The target was a glutaredoxin family protein from Allobacillus.

Target sequence: MEVNILEQYDIVVYTSDNCQRSKDLLQWLDHHQLDYKEKNITADRDYLVELQDIGQFGTPTTFVGSQAILGFQPLRLKQELNLF

Starting antibody Fv, numbered sequentially along each chain: VH: EVQLVQSGAEVKKPGASVKVSCKASGYPFLYAYAHWVRQAPGQGLEWIGGIGILRRVKKYRRKFQGRVTMTADTSTSTVYMELSSLRSEDTAVYYCTRLRQRGDLDFLDYWGQGTLVTVSS VL: DVQVTQSPSSLSASVGDRVTITCRSSQSLLNSAGDNLLSWYLHKPGKAPQLLIYGASNLQSGVPDRFSGSGSGTDFTLTISSLQPEDFATYYCLQTYKYPLTFGQGTKVEIK

The predicted pose of the binder on its target:
Amino acid sequence: MEVNILEQYDIVVYTSDNCQRSKDLLQWLDHHQLDYKEKNITADRDYLVELQDIGQFGTPTTFVGSQAILGFQPLRLKQELNLF
Amino acid sequence: EVQLVQSGAEVKKPGASVKVSCKASGYPFLYAYAHWVRQAPGQGLEWIGGIGILRRVKKYRRKFQGRVTMTADTSTSTVYMELSSLRSEDTAVYYCTRLRQRGDLDFLDYWGQGTLVTVSS
Amino acid sequence: DVQVTQSPSSLSASVGDRVTITCRSSQSLLNSAGDNLLSWYLHKPGKAPQLLIYGASNLQSGVPDRFSGSGSGTDFTLTISSLQPEDFATYYCLQTYKYPLTFGQGTKVEIK
Repeated sequence: MEVNILEQYDIVVYTSDNCQRSKDLLQWLDHHQLDYKEKNITADRDYLVELQDIGQFGTPTTFVGSQAILGFQPLRLKQELNLF
Repeated sequence: EVQLVQSGAEVKKPGASVKVSCKASGYPFLYAYAHWVRQAPGQGLEWIGGIGILRRVKKYRRKFQGRVTMTADTSTSTVYMELSSLRSEDTAVYYCTRLRQRGDLDFLDYWGQGTLVTVSS
Repeated sequence: DVQVTQSPSSLSASVGDRVTITCRSSQSLLNSAGDNLLSWYLHKPGKAPQLLIYGASNLQSGVPDRFSGSGSGTDFTLTISSLQPEDFATYYCLQTYKYPLTFGQGTKVEIK
């Protein structure tokens, strides 16, 4: 049973502790006032398994719908989010 | 700067419907969430429902289910709330507000100026 | 539904007073990430509500630091360290842990 039942997120970000690129990505999302779900793989090992199951092995990783963006790629994020 | 600008005051008779608009600017509208909250005279704040803009996922408080419809127009960055079968107890100021989802935190950070809807015979 | 109850319903205070308002939830608002899904709002007649505090203790940008929030789980407190003339208003807590979103009944802070 989900304890926090806010519905589906359009942007999902996998992060890890002590990762500068993860921090940079979150700051970028906040600067653009974008809403996102953060899945910190250091805080919850299930998120690491989840990320590996979908074929990704690093953080940060951003999902916009079904599109995965590896690392912190501001230009690609703008393209996928149509922020030109 | 983030702005939510609502349509003007409405006077309605019992049984009618009202549709309130809320035009958003200053943030990525398509990926945002809009909610509606009302305050009847002498009462506290009451959440009505919300809509996720991209997927059009809607959540309504049970007491409004069947009488409320929330919609969005991405071409004008405008959300709407329509309340039907109006009664005198629906007299209230209606606010649109943005639900901010930041990591694992949710909160209502920006609010429209409010729209007074008066339902009287 | 999650119910949140504020105390007191109203209070009278003077400029410069320390004011505390409590919010009690019918169930824990602490999520698995360690965040409390409780926020505080200020509301004045004729104006839109204003966010003060989110995540129980995080001060919203532009809000004076005389406002602070504390608590976890089911018990939360909003504190105004030194009440100013512009702080006479009604204050609400809101839980965003699960739908339906629910406000407390409000606490009216009046001039003495």

All structures and binding outcomes described here came from computational prediction, and none was measured.

## Mutant 1: heavy Tyr27Ser + light Asn31Thr

With heavy Tyr27Ser + light Asn31Thr, the antibody was predicted to bind more loosely than the starting design, which served as the first template. The mutations removed an aromatic ring from CDR-H1 and replaced an amide in CDR-L1 with a branched, hydroxyl-bearing side chain. Neither antibody could be placed reliably on the target, so no contacts explained the difference. The template was kept.

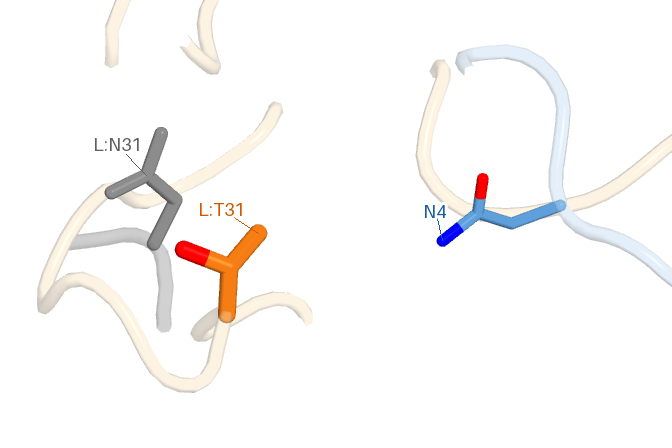
Light Asn31Thr near target Asn4, with the old side chain in gray, the new one in orange and the target in blue. Only one of the repeated predictions is pictured each time, with dashes for its possible hydrogen bonds; the text counts only contacts that most of the models share.

## Mutant 2: heavy Asp106Trp

When heavy Asp106Trp was applied, predicted binding went down. A small acidic side chain in CDR-H3 became a bulky aromatic one. The binding mode was uncertain both before and after, leaving the cause unclear, and heavy Asp106 was retained.

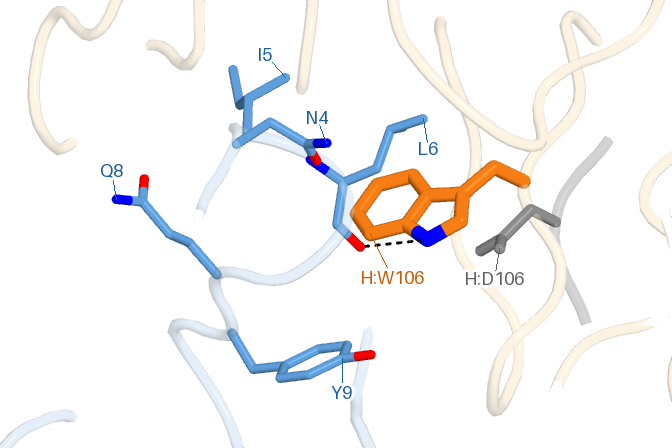
Heavy Asp106Trp with target Asn4, Ile5, Leu6, Gln8 and Tyr9.

## Mutant 3: heavy Pro28Val

What heavy Pro28Val did to computed binding was reduce it. Proline restricts the backbone, so valine may have changed the shape or flexibility of CDR-H1, but there was no dependable model of either complex to support that idea. The mutation was dropped.

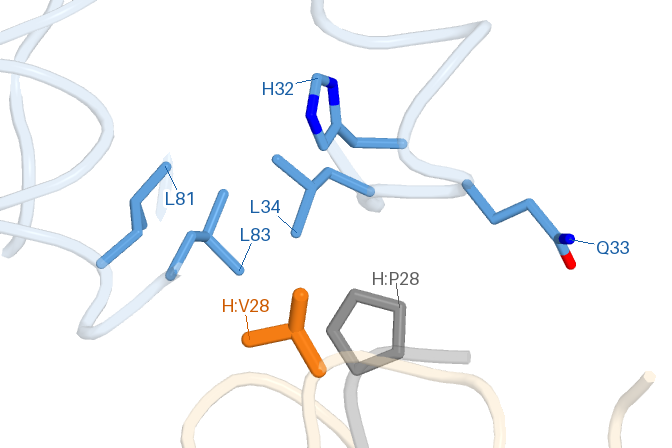
Heavy Pro28Val with target His32, Gln33, Leu34, Leu81 and Leu83.

## Mutant 4: heavy Asp104Ser

The complex bearing heavy Asp104Ser was predicted to be far tighter than that of the template. The antibody now settled into a defined position on the target, although the new serine in CDR-H3 only grazed target Lys37.

So faint a contact could hardly explain so large a gain. More plausibly, the benefit came from removing a negative charge near target Glu38, or from letting the loop adopt a more suitable shape. This mutant became the template.

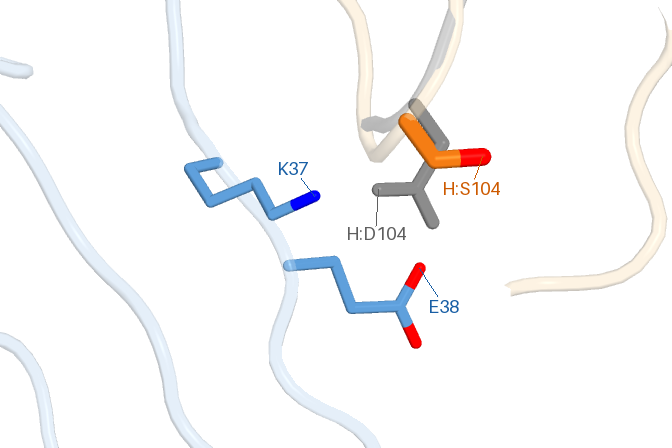
Heavy Asp104Ser beside target Lys37 and Glu38.

## Mutant 5: light Tyr97Trp

Light Tyr97Trp was roughly binding-neutral in the prediction. The tyrosine, in CDR-L3, had hydrogen-bonded to the backbone of target Met1 and rested against target Glu2, whereas tryptophan found no lasting partner. Heavy Leu99 and heavy Asp106 also lost contact with target Ile5.

These contacts apparently contributed little overall. Chain ends are often mobile, which may have limited the value of holding the target's N-terminus. The template did not change.

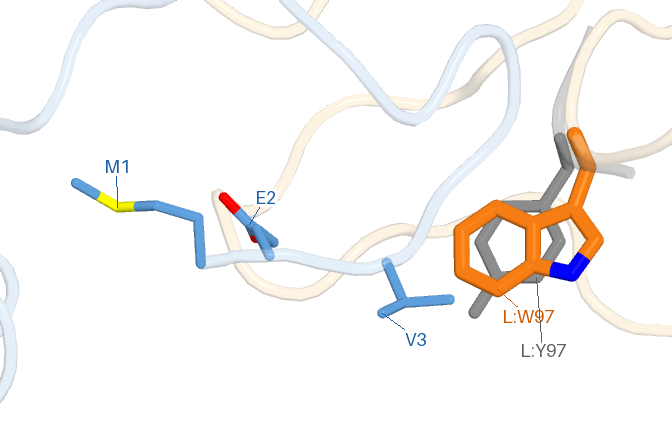
Light Tyr97Trp with target Met1, Glu2 and Val3.

## Mutant 6: heavy Tyr33Met

With heavy Tyr33Met in place, the target was predicted to be engaged better than by the template. In CDR-H1, the tyrosine had lain against target Leu6 and Asp35. Methionine met target Ile5 instead, and nearby heavy Tyr31 gained a contact with target Leu34.

A flexible, nonpolar side chain suits an isoleucine neighbor, and in this template it may also have let the loop fit more closely. The mutation was carried forward.

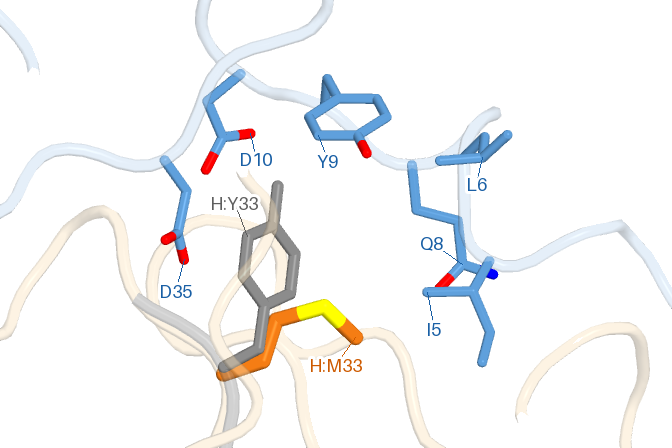
Heavy Tyr33Met among target Ile5, Leu6, Gln8, Asp10 and Asp35.

## Mutant 7: light Tyr99Glu

Carrying light Tyr99Glu, the antibody was predicted to bind more tightly. The CDR-L3 tyrosine had touched only target Ile5. Glutamate lay along target Asn4, Ile5 and Leu6 and hydrogen-bonded to the backbone of the latter two. Heavy Val57 gained contact with target Val3, as did heavy Lys59 with target Ile5, and a hydrogen bond from heavy Gln101 moved from the backbone of target Ile5 to that of target Leu6.

Target Ile5 and Leu6 began a short helix. Backbone NH groups at the start of a helix lack partners within it, and a carboxylate is well suited to cap them, which probably explained the gain. Light Glu99 joined the template.

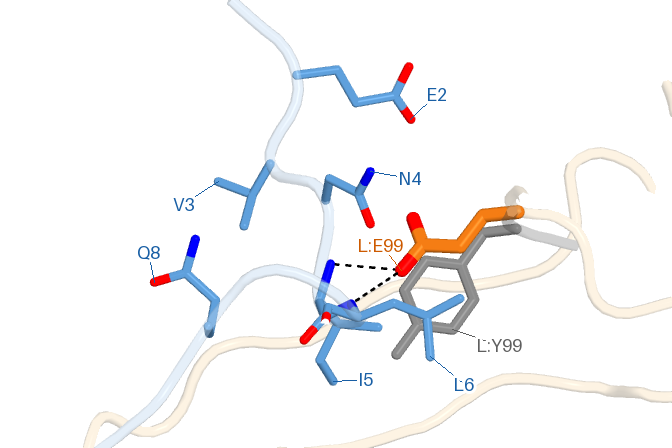
Light Tyr99Glu with target Val3, Asn4, Ile5 and Leu6.

## Mutant 8: heavy Arg100Leu

When heavy Arg100Leu was introduced, predicted binding fell sharply. This CDR-H3 arginine had formed salt bridges with target Asp30 and Asp35 and a hydrogen bond to the backbone of target Leu34. Leucine made no persistent contact, and the antibody adopted a different binding mode.

Leucine offers neither a charge nor a side-chain hydrogen-bond donor to an acidic patch. The rearrangement suggested that the arginine had helped to orient the whole antibody, and it stayed in the template.

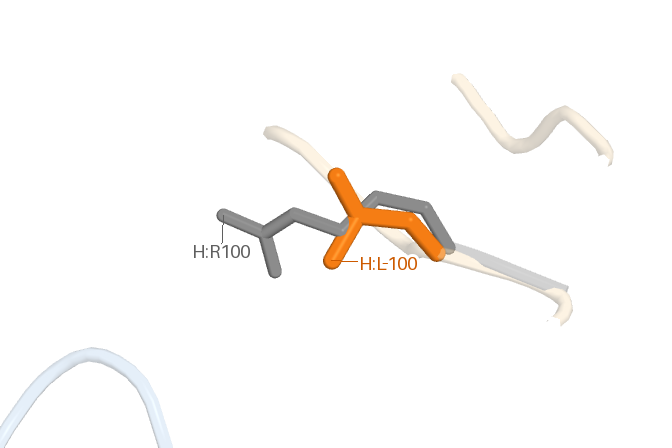
Heavy Arg100Leu, with the previous antibody superimposed on the new pose and no target residue near enough to draw.

## Mutant 9: heavy Tyr31Phe + heavy Gln101Val

The effect of heavy Tyr31Phe + heavy Gln101Val was to reduce modelled binding greatly. Heavy Tyr31, in CDR-H1, had contacted target Leu34 and Leu81 and hydrogen-bonded to the latter's backbone, while phenylalanine held no stable contact. Heavy Gln101, in CDR-H3, had bonded through its side chain to the backbone of target Leu6 and Gln8, and through its main chain to target Asp35 and Tyr36. Valine preserved only the packing against target Tyr9 and Asp35.

The antibody also shifted: heavy Met33 moved from target Ile5 to target Tyr9, and heavy Pro28 left target His32. Both mutations removed hydrogen-bonding groups, a likely cause of the loss, but their shares could not be separated. Neither was kept.

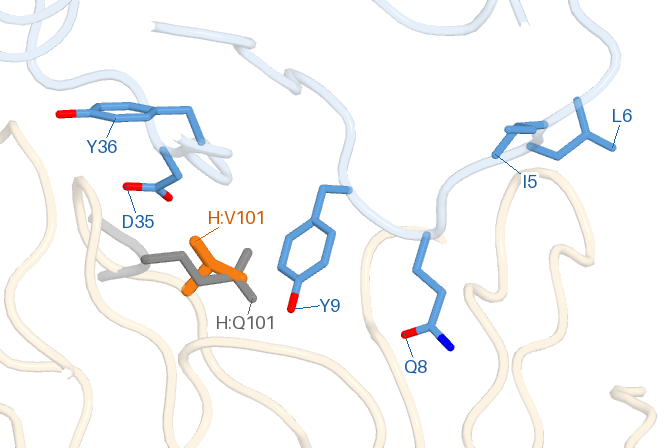
Heavy Gln101Val with target Leu6, Gln8, Tyr9, Asp35 and Tyr36.

## Mutant 10: heavy Leu30Gly

The complex with heavy Leu30Gly was predicted to be looser than that of the template. The CDR-H1 leucine had merely brushed target Asp10, and glycine had no consistent partner. Elsewhere, heavy Leu54 lost contact with target Asp10, heavy Lys59 lost its salt bridge to target Glu2, and light Glu99 no longer rested against target Ile5.

These scattered losses suggested that the leucine supported the shape of the binding site in a way that flexible glycine could not. It was retained.

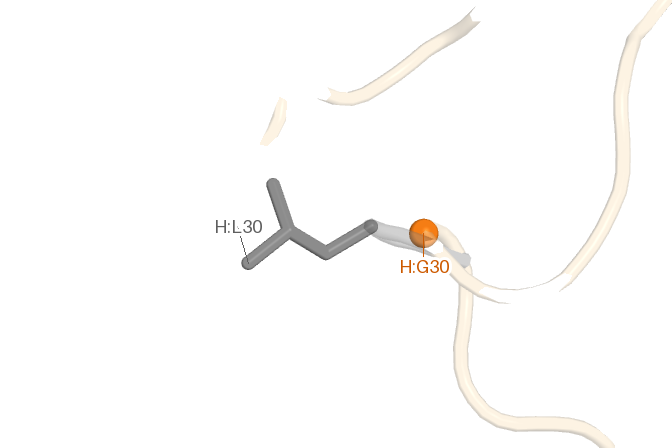
Heavy Leu30Gly, with the previous antibody overlaid on the new pose and no target residue within drawing range.

## Mutant 11: heavy Arg55Asn + heavy Arg102Lys

Heavy Arg55Asn + heavy Arg102Lys was a loss for predicted binding. In CDR-H2, heavy Arg55 had formed a salt bridge with target Asp10 and hydrogen bonds to target Gln8 and the backbone of target Tyr9. The shorter, neutral asparagine scarcely reached target Gln8 and Asp10. In CDR-H3, heavy Lys102 preserved the salt bridge to target Asp30 but lacked the arginine's packing against that residue and target Tyr36.

Either the missing charge at the first site or the missing flat guanidinium group at the second could have mattered. Both arginines stayed.

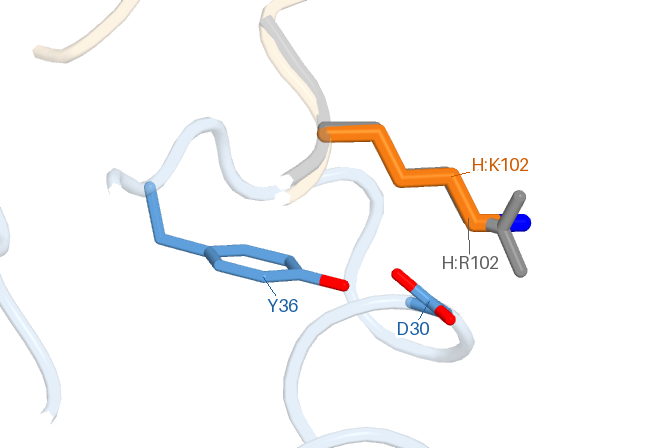
Heavy Arg102Lys beside target Asp30 and Tyr36.

## Mutant 12: heavy Met33Tyr + heavy Gln101Lys

With heavy Met33Tyr + heavy Gln101Lys in place, modelled engagement of the target was better than the template's. Methionine had contacted target Ile5 and Gln8. The restored tyrosine lay against target Ile5 and Asp35 and hydrogen-bonded to target Asp10 and the backbone of target Gln8. Lysine kept the glutamine's contacts and added a hydrogen bond to the backbone of target Ile5, while heavy Asp106 gained contact with target Leu6.

Lysine's ammonium group plausibly suited this cluster of backbone carbonyls. Tyrosine had fared worse than methionine in mutant 6, but here it made hydrogen bonds that it had lacked then, so its value may have depended on its neighbors. Neither mutation could be credited alone, and both entered the template.

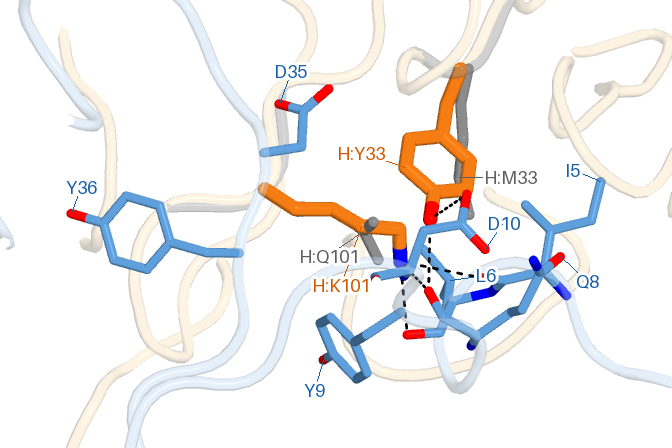
Heavy Met33Tyr + heavy Gln101Lys with target Ile5, Leu6, Gln8, Asp10, Asp35 and Tyr36.

## Mutant 13: heavy Arg100Tyr

The antibody carrying heavy Arg100Tyr was predicted to bind far more loosely. Arginine had tied CDR-H3 to target Asp30, Asp35 and the backbone of target Leu34, but with tyrosine no reliable binding mode emerged.

Tyrosine is large and can donate a hydrogen bond, yet like leucine it was a poor substitute. Together, the two mutants pointed to a need for arginine's positive charge and reach. The template was unchanged.

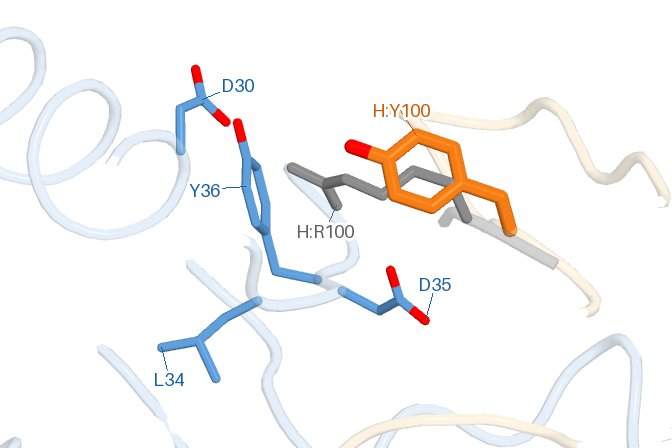
Heavy Arg100Tyr with target Asp30, Leu34, Asp35 and Tyr36.

## Mutant 14: heavy Arg102Trp + heavy Gly103Met

When heavy Arg102Trp + heavy Gly103Met was applied, computed binding dropped steeply. Tryptophan offered a hydrogen bond to target Asp30 in place of the arginine's salt bridge and packing. The glycine had paired backbone to backbone with target Tyr36 and Glu38, which methionine only skimmed. Despite some new contacts elsewhere, heavy Arg100 lost its salt bridge to target Asp30, and heavy Lys101 lost hydrogen bonds to target Gln8 and Tyr36.

The mutations appeared to disturb the fit of CDR-H3 along the target strand, although this pair alone could not show which was responsible. Both were discarded.

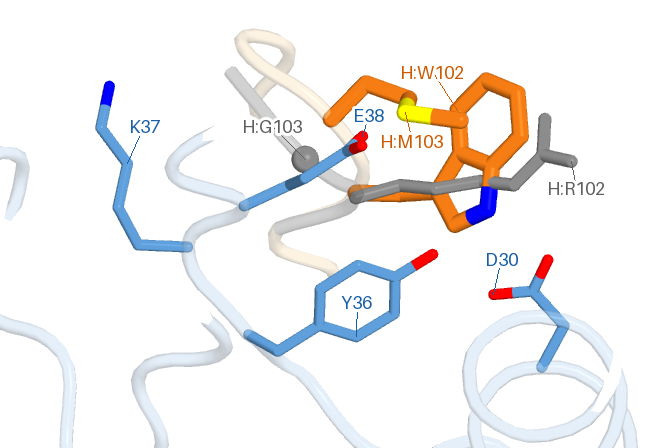
Heavy Arg102Trp + heavy Gly103Met with target Asp30, Tyr36, Lys37 and Glu38.

## Mutant 15: light Glu99Tyr

What light Glu99Tyr did to predicted binding was weaken it severely. Tyrosine again touched only target Ile5, giving up the hydrogen bonds to the backbone of target Ile5 and Leu6. Heavy Tyr33 also parted from target Ile5, and heavy Val57 from target Val3 and Gln8.

This reversal of mutant 7 in a later template supported the idea that the carboxylate capped the short helix and steadied the surrounding contacts. Light Glu99 remained.

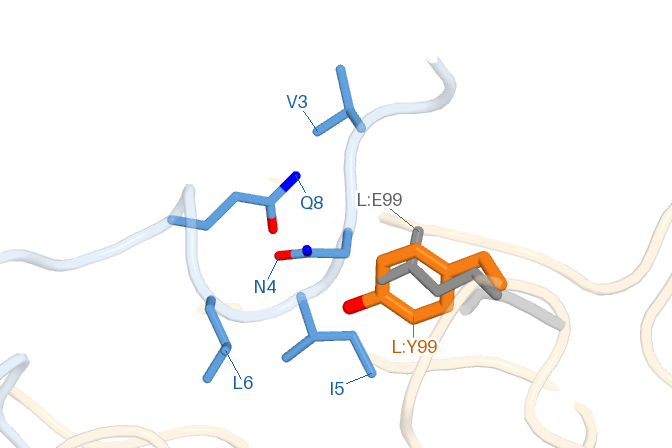
Light Glu99Tyr with target Val3, Asn4, Ile5, Leu6 and Gln8.

## Mutant 16: heavy Gly103Phe

The complex bearing heavy Gly103Phe was predicted to be much looser than that of the template. The glycine's main-chain hydrogen bonds to target Tyr36 and Glu38 gave way to glancing contacts with those residues and target Asp30. Heavy Tyr33 lost contact with target Ile5, and new interactions elsewhere, including bonds to target Gln33, did not compensate.

Replacing this glycine was therefore costly even by itself. As with methionine, the large side chain probably prevented the close approach or backbone conformation needed for strand pairing. The glycine was kept.

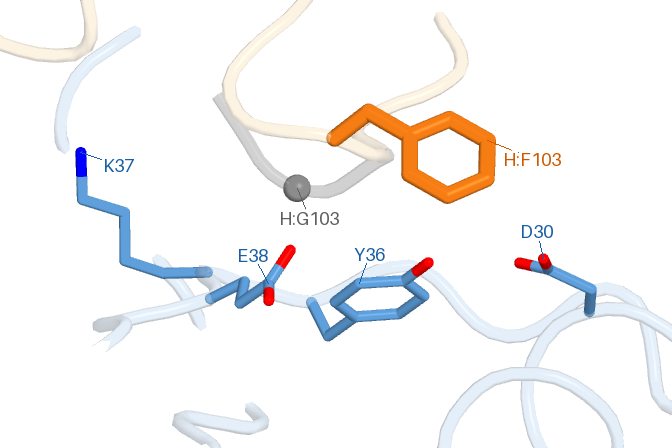
Heavy Gly103Phe with target Asp30, Tyr36, Lys37 and Glu38.

## The final design and the target's preferences

Mutant 12 was the best design overall, with far better predicted binding than the starting antibody and a confidently modelled interface. It differed from the start by heavy Gln101Lys + heavy Asp104Ser + light Tyr99Glu, since heavy position 33 had returned to tyrosine.

Final sequence: VH: EVQLVQSGAEVKKPGASVKVSCKASGYPFLYAYAHWVRQAPGQGLEWIGGIGILRRVKKYRRKFQGRVTMTADTSTSTVYMELSSLRSEDTAVYYCTRLRKRGSLDFLDYWGQGTLVTVSS VL: DVQVTQSPSSLSASVGDRVTITCRSSQSLLNSAGDNLLSWYLHKPGKAPQLLIYGASNLQSGVPDRFSGSGSGTDFTLTISSLQPEDFATYYCLQTYKEPLTFGQGTKVEIK

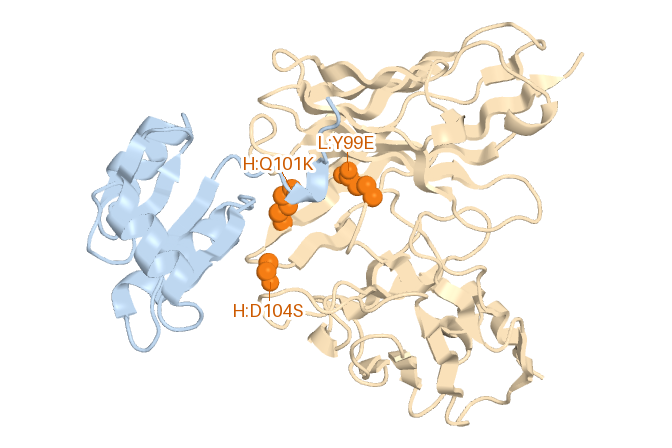
The whole final complex, with the target in pale blue, the antibody in pale orange and the side chains that differ from the start as orange spheres.

The predictions favored a positively charged CDR-H3 laid along the target strand from Tyr36 to Glu38. Heavy Arg100 paired with target Asp30 and Asp35, heavy Arg102 engaged target Asp30 and Tyr36, and heavy Gly103 matched backbone to backbone. Heavy position 101 appeared to need a long hydrogen-bond donor, lysine in the best design, and serine was strongly preferred to aspartate at heavy position 104.

Outside that loop, the predictions favored glutamate at light position 99, facing the backbone of target Ile5 and Leu6. The best design also kept heavy Arg55 opposite target Asp10, and heavy Pro28 and Tyr31 against the patch around target Leu34, Leu81 and Leu83. Heavy position 33 accommodated methionine or tyrosine beside target Ile5, depending on context.

The changes to avoid, by the same predictions, were uncharged replacements for heavy Arg100, bulky side chains at heavy position 103, tyrosine at light position 99, glycine at heavy position 30, and the joint removal of hydrogen-bonding groups at heavy positions 31 and 101.